Q: The target is S-ribosylhomocysteine lyase: MKKITSFTIDHTKLNPGIYVSRKDTFENVIFTTIDIRIKAPNIEPIIENAAIHTIEHIGATLLRNNEVWTEKIVYFGPMGCRTGFYLIIFGDYESKDLVDLVSWLFSEIVNFSEPIPGASDKECGNYKEHNLDMAKYESSKYLQILNNIKEENLKYP

The starting minibinder is: HSLIERLRRLLQRFGSSEFAERIEERILELERRDDDDDDDDDERRLMIRLLRMLIRIIREMRDQDL

Folding the sequences together gives this model.
């Protein structure tokens, strides 16, 4: 009988939230990968591609200009399943340590009223794939979860 | 400049859709450098190892992302 030792997440029980997906070590420095889960997988509709791209552009810019966290941000990018984003940061963190940063990030997206950052040419494919209204909609729904966060939003099931 | 600061500056130039490909291109550039300075070689080798770890993390995340 083959025994499967699985560390994979049971996506049928995963709530929107903030999770530590993995930690990796390089030369005694820890990198923490954060699962920013905006949508409940397999239950909620996925995030539209144009909204994903808009959240990515605004979010990456905001994170790099955050005075506290800018020196720690390694990577911010969408999940292939389009239910959230991954954030890689320098340091050893727990999911609860990132609640303020992530809440700030999506609050800034909801209130964003400027041109989408990183668009320098109208013919850029990034420019054509943006939808600020849908980015704000998805961000506002996620913020409702973050404003009432519980252990089930911070620990993998 | 610390290794982490150099990595951060490099990553500011990448878009997320081509992140792994851009990192691979940078690894090739670092591997092709013909530099006799031993200190620079050590930092270059560390950067290559760090970049390879980041690619591995991102690829493994995508494999688990179903």
């Amino acid at each position: 009988m083959k025994k499967i030792t699985s560390f994979t997440i049971d996506h049928t029980k995963l709530n929107p939230g903030i999770y530590v997906s993995r930690k990796d070590t390089f030369e005694n420095v820890i990198f923490t990968t954060i699962d920013i889960r905006i949508k409940a997988p397999n239950i909620e509709p996925i995030i539209e591609n144009a909204a994903i791209h808009t959240i990515e552009h605004i979010g990456a810019t905001l994170l790099r200009n955050n005075e506290v966290w800018t020196e720690k941000i390694v990577y911010f990018g969408p999940m292939g399943c389009r239910t959230g984003f991954y954030l890689i940061i320098f340091g050893d963190y727990e999911s609860k340590d990132l609640v303020d940063l992530v809440s700030w990030l999506f609050s800034e997206i909801v209130n964003f009223s400027e041109p989408i950052p990183g668009a320098s040419d109208k013919e850029c494919g990034n420019y054509k794939e943006h939808n600020l209204d849908m980015a704000k909609y998805e961000s506002s729904k996620y913020l409702q979860i973050l404003n009432n966060i519980k252990e089930e939003n911070l620990k993998y099931p | 400049h610390s290794l982490i600061e150099r990595l951060r500056r490099l990553l500011q130039r990448f878009g997320s859709s081509e992140f792994a490909e851009r990192i691979e291109e940078r690894i090739l550039e670092l591997e092709r450098r013909d530099d006799d300075d031993d200190d620079d070689d050590d930092e270059r080798r560390l950067m290559i190892r760090l970049l390879r770890m980041l690619i591995r993390i991102i690829r493994e995340m995508r494999d688990q992302d179903l």

A: All structures and outcomes discussed here are computed predictions, and none is a laboratory measurement.

Q: What do the binder substitutions R8K, S16R and R49N do?

A: The variant is predicted to bind much more weakly and is set aside. In the starting design, S16 hydrogen-bonds to target E56, R49 forms a salt bridge with target E27, and R8 rests on target E71. Disturbing these may be costly, but the variant cannot be placed reliably, so its contacts are unknown.

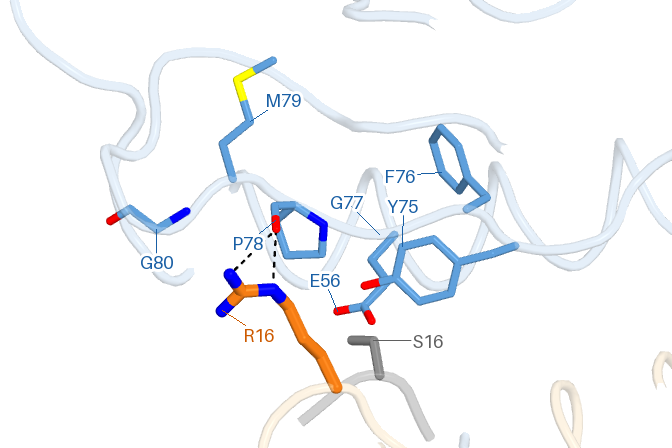
S16R beside target E56 and Y75 through G80, with the old side chain gray, the new one orange and target residues blue. These views use one predicted model apiece and draw its polar contacts as dashes; the discussion ignores those that don't recur across predictions.

Q: What about S17E, L46K and L66Q?

A: Predicted binding is tighter, and this becomes the parent sequence for further steps. The longer E17 reaches target H53 and H57 with hydrogen bonds. K46 trades contact with target F26 for a salt bridge to target E27, while position 66 stays peripheral. Either polar gain could explain the result.

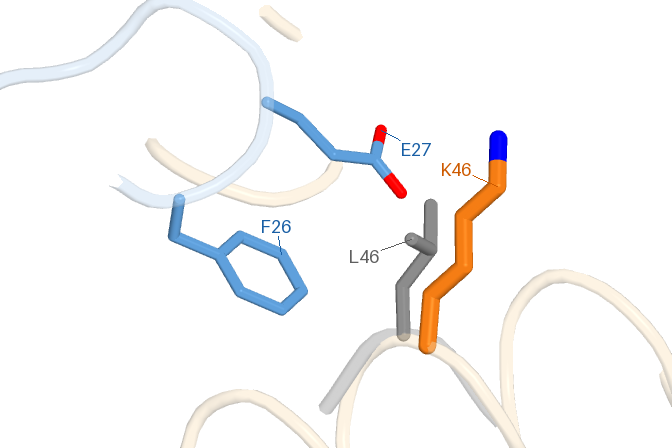
L46K beside target F26 and E27.

Q: How do R49M and L54R fare?

A: Modelled binding is much weaker, so the parent sequence stays. No dependable pose emerges, but methionine cannot keep the salt bridge to target E27, and arginine brings a charge where L54 meets hydrophobic target F31 and V74.

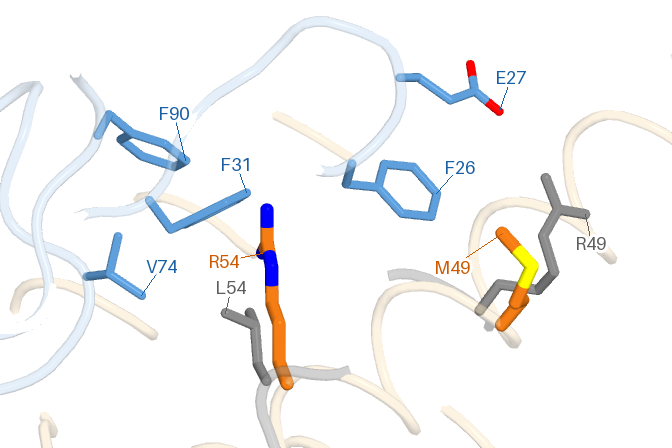
R49M and L54R overlaid on the earlier pose, near target F26, E27, F31, V74 and F90.

Q: And K46L with Q66N?

A: This pair is predicted to bind more weakly and is dropped. L46 regains target F26 but gives up the salt bridge, suggesting that charge is worth more here. However, N66 also makes no lasting contact, and binder E17 loses its bond to target H57.

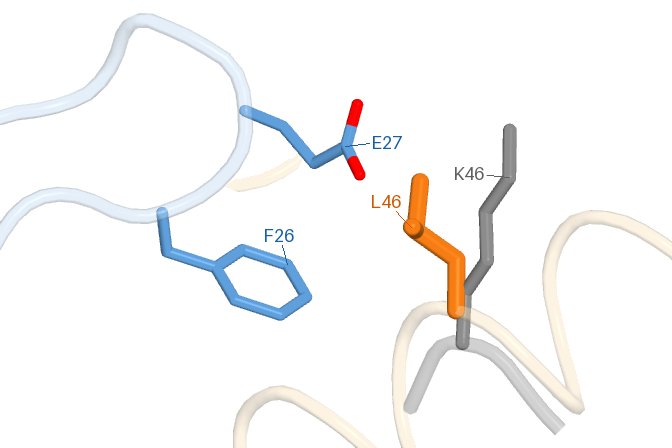
K46L next to target F26 and E27.

Q: What happens with L7I and L11Y?

A: Predicted binding is about the same, and neither is kept. Y11 extends from target V74 to Y75 and F76, hydrogen-bonding to the F76 backbone, while I7 loses leucine's packing on target F31 and F90. The gains and losses may cancel.

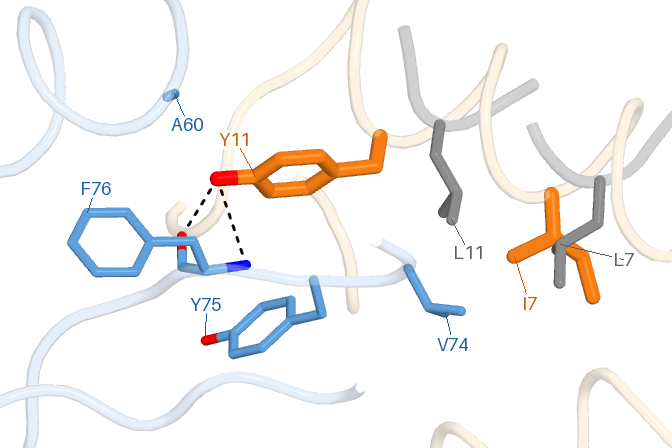
L11Y and L7I near target A60, V74, Y75 and F76, with the old binder overlaid on the new pose.

Q: What comes of K46W and D65E?

A: Binding is expected to be much weaker, so both are discarded. W46 touches target F26 but exchanges the salt bridge to target E27 for a hydrogen bond. The longer E65 bonds to target Y86 and G80 where aspartate bonds to G80 and C81. Either change could be responsible.

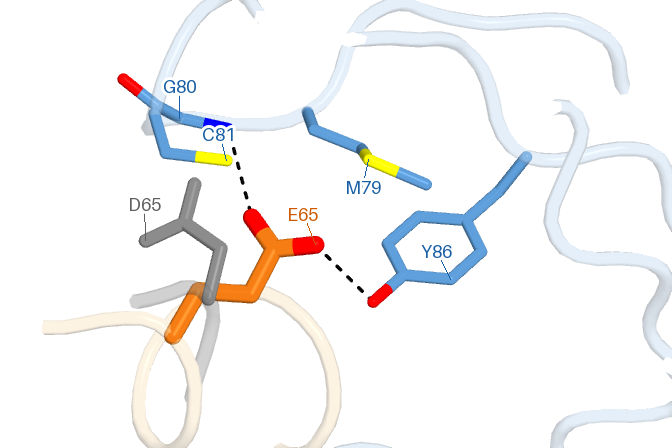
D65E among target M79, G80, C81 and Y86.

Q: Suppose the step is M53I and L54I?

A: That design is predicted to bind more tightly and becomes the parent sequence. The partners are unchanged: target F26 and F31 for position 53, and target F31 and V74 for 54. Isoleucine may fit this hydrophobic strand surface better, though contacts shift both ways elsewhere and give no clear explanation.

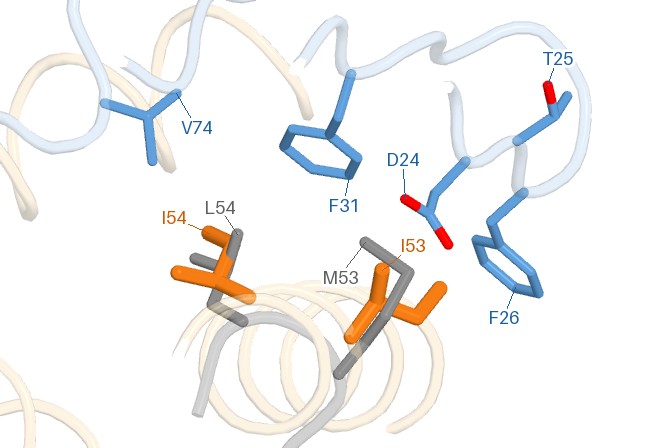
M53I and L54I against target D24, F26, F31 and V74.

Q: How about I4Q and D65S?

A: Computed binding is much tighter, making this the new parent sequence. Q4 keeps target V29 and adds F90. S65 gives up aspartate's bonds to the backbone of target G80 and C81, while binder M61 gains a backbone-to-backbone bond with G80. A small, neutral residue may let the tail settle there, but neither substitution is tested alone.

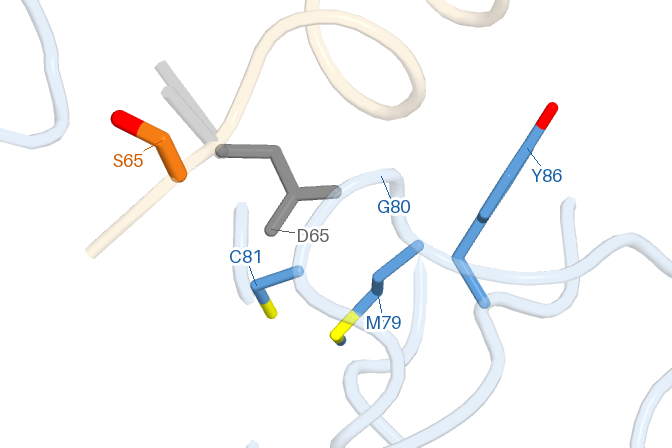
D65S near target M79, G80, C81 and Y86.

Q: What do Q12V and M61L give?

A: They give much weaker predicted binding and are not retained. Position 12 only grazes target R64 either way. L61 adds packing on target T33 and I88, but its backbone bond to target G80 disappears, as does binder E17's salt bridge to target K128. Branched leucine may seat the helix differently from flexible methionine.

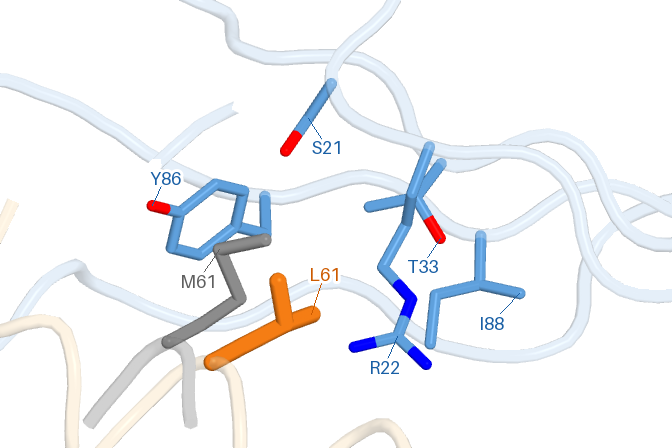
M61L near target R22, T33, Y86 and I88.

Q: And R49I with L50V?

A: The variant is modelled to bind much more weakly, leaving the parent sequence in place. Position 49 still touches target F26, but the shorter V50 no longer reaches target V29. Binder Q4, L7 and R8 also lose contacts, so the first helix may be displaced.

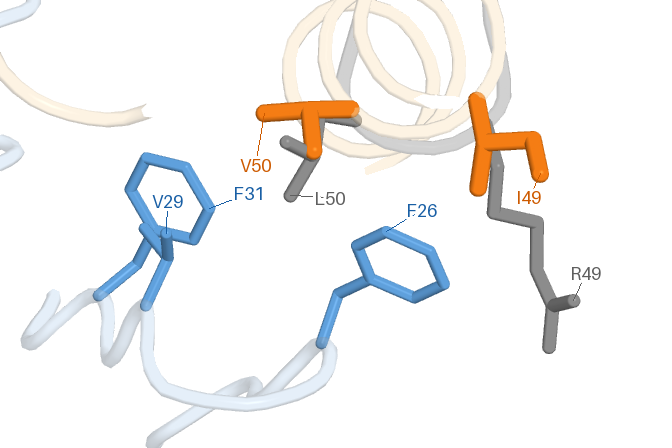
L50V and R49I beside target F26, V29 and F31.

Q: Where do E5R, R49K and I57V lead?

A: Predicted binding is weaker, and none is kept. Position 5 has no stable target contact before or after, and K49 still lies against target F26. V57 loses target D24, a possible cost of its smaller size, though this step cannot separate the effects.

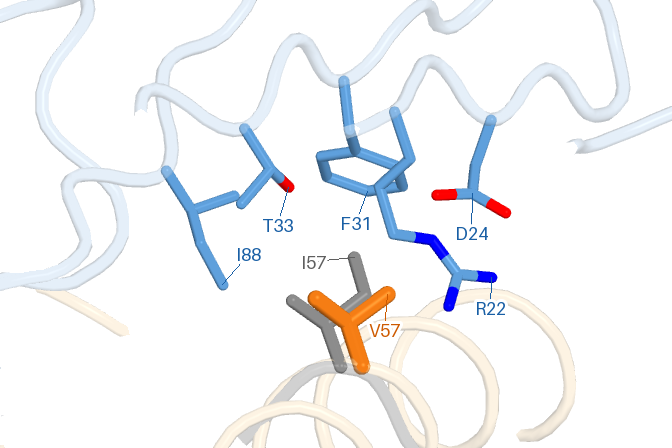
I57V among target R22, D24, F31, T33 and I88.

Q: What if E5R comes with I58V?

A: This variant is expected to bind much more weakly and is dropped. R5 again makes no lasting contact, while V58 keeps target Y75 but loses Y86. Binder E17's links to target H57 and K128 also go, along with binder M61's bond to target G80, suggesting a wider shift.

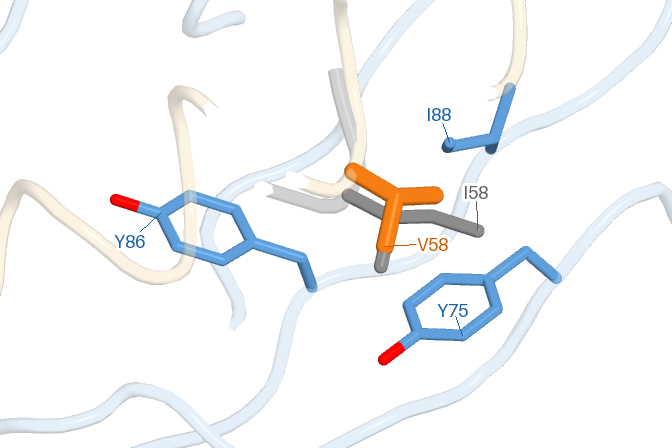
I58V next to target Y75, Y86 and I88.

Q: What about R8W and I57V?

A: Modelled binding is essentially unchanged, so the parent sequence stands. W8 keeps target E71 and F90, and adds packing and a backbone hydrogen bond at target T70. That may offset V57's loss of target D24 and T33.

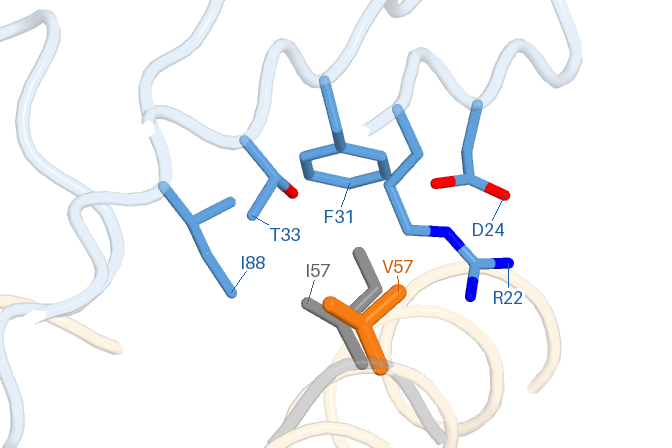
I57V facing target R22, D24, F31, T33 and I88.

Q: How do M61L and Q64A turn out?

A: The pair is predicted to bind much more weakly and is rejected. Backbone bonds from binder position 61 to target G80 and from 64 to target C81 both vanish. Side chains do not form these bonds, but can influence where the backbone lies. Both M61L variants lose the G80 bond, which casts suspicion on leucine without isolating it.

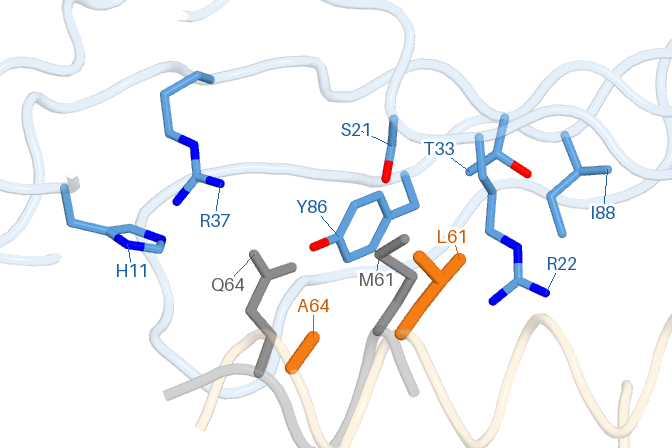
M61L and Q64A near target H11, R22, T33, R37, Y86 and I88.

Q: And K46M with I53V?

A: Computed binding is much weaker, so neither carries forward. Neutral M46 still touches target F26 and E27 but cannot form the salt bridge, and the smaller V53 loses target D24. Charge and reach may both matter.

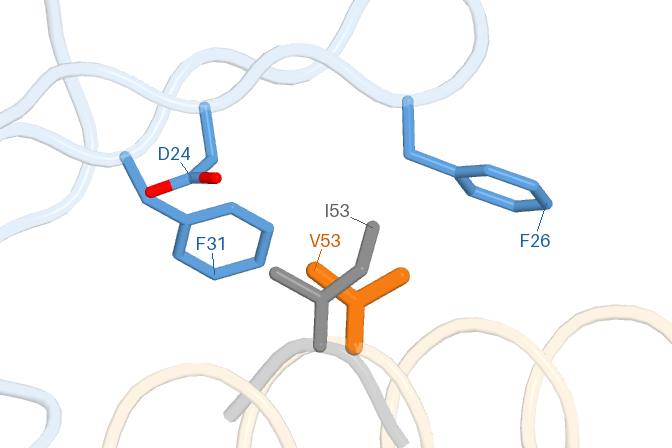
I53V beside target D24, F26 and F31.

Q: What does R8W do alongside I58V?

A: Predicted binding stays about level, and the parent sequence is retained. W8 again adds target T70, and V58 again loses target Y86. Both I57V and I58V fare better in the variants with R8W than in those with E5R. Tryptophan may compensate, or E5R may carry a cost that its contacts do not reveal.

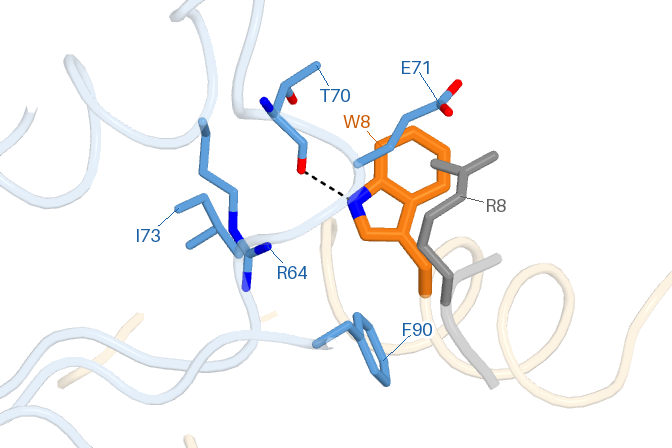
R8W near target R64, T70, E71, I73 and F90.

Q: What is the effect of Q4F, F19K and R49K?

A: The design is expected to bind much more weakly and is set aside. F4 adds target F26 and F31, but binder L7 loses target F31 and binder R8 loses target F90, possibly through crowding. K49 keeps target F26. K19 still meets target Y75, though with a charged chain in place of an aromatic ring.

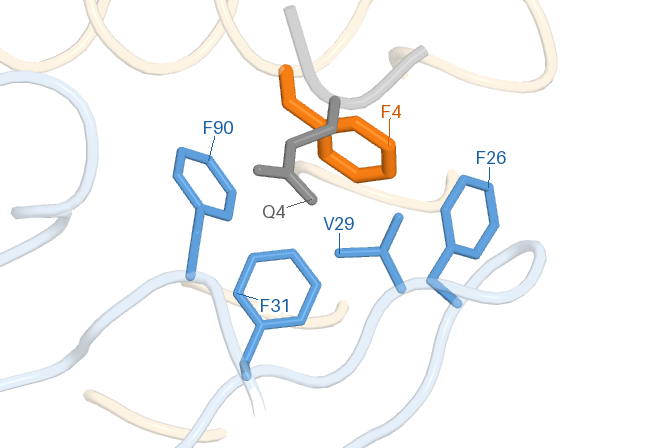
Q4F against target F26, V29, F31 and F90.

Q: How about F19W and R49D?

A: Modelled binding is much weaker, and both are discarded. The bulkier W19 touches target V74 as well as Y75. D49 keeps target F26 but puts a negative charge near target E27, which may repel it. Binder E17 also loses its salt bridge to target K128, so the cause is uncertain.

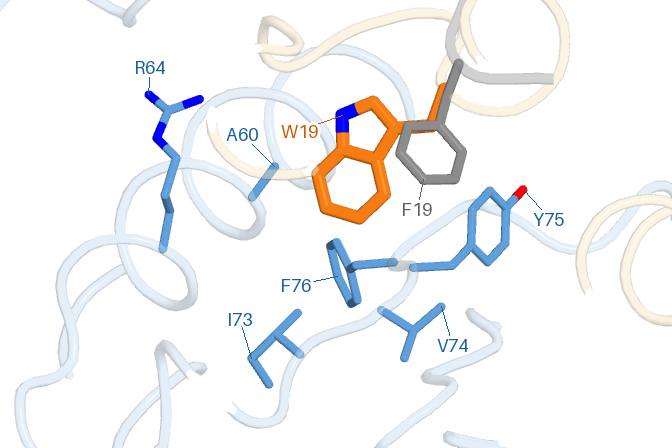
F19W near target A60, R64, V74, Y75 and F76.

Q: Which design is best overall?

A: It is the one carrying I4Q, S17E, L46K, M53I, L54I, D65S and L66Q. It is predicted to bind much more tightly than the starting design, with a confidently modelled interface.

Its sequence is: HSLQERLRRLLQRFGSEEFAERIEERILELERRDDDDDDDDDERRKMIRLLRIIIRIIREMRDQSQ

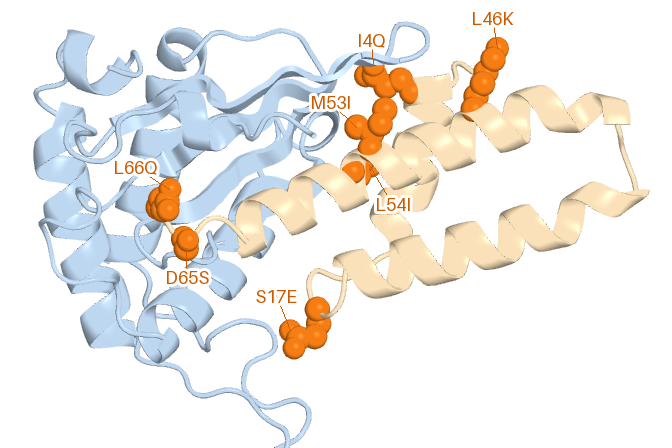
The whole final complex, with the target pale blue, the binder pale orange and side chains that differ from the start as orange spheres.

Q: What does this target want from a binder?

A: The predictions favor a hydrophobic helix face laid across the target's strands. Binder L50, I53 and I54 cover the patch around target F26, V29, F31 and V74, while binder I57, I58 and M61 continue toward target T33, Y75, Y86 and I88. Aliphatic side chains larger than valine seem to suit this face, with methionine at 61. Alongside it, binder Q4, L7 and R8 gather at target F90, and aromatic binder F19 meets target Y75.

Around that core, the favored design has glutamate at 17 for target H57 and K128, and lysine at 46 for target E27. Its tail carries a small serine at 65, with the backbone at 61 and 64 bonding to target G80 and C81.

Because the substitutions come in groups, individual preferences remain inferences. The predictions argue against a charge at 54, losing the positive charge at 46, shrinking 50 or 53, and leucine at 61. Every variant that replaces R49 or includes E5R also has weaker predicted binding. Extra aromatic bulk brings no net gain in these combinations, where new local contacts come with losses elsewhere.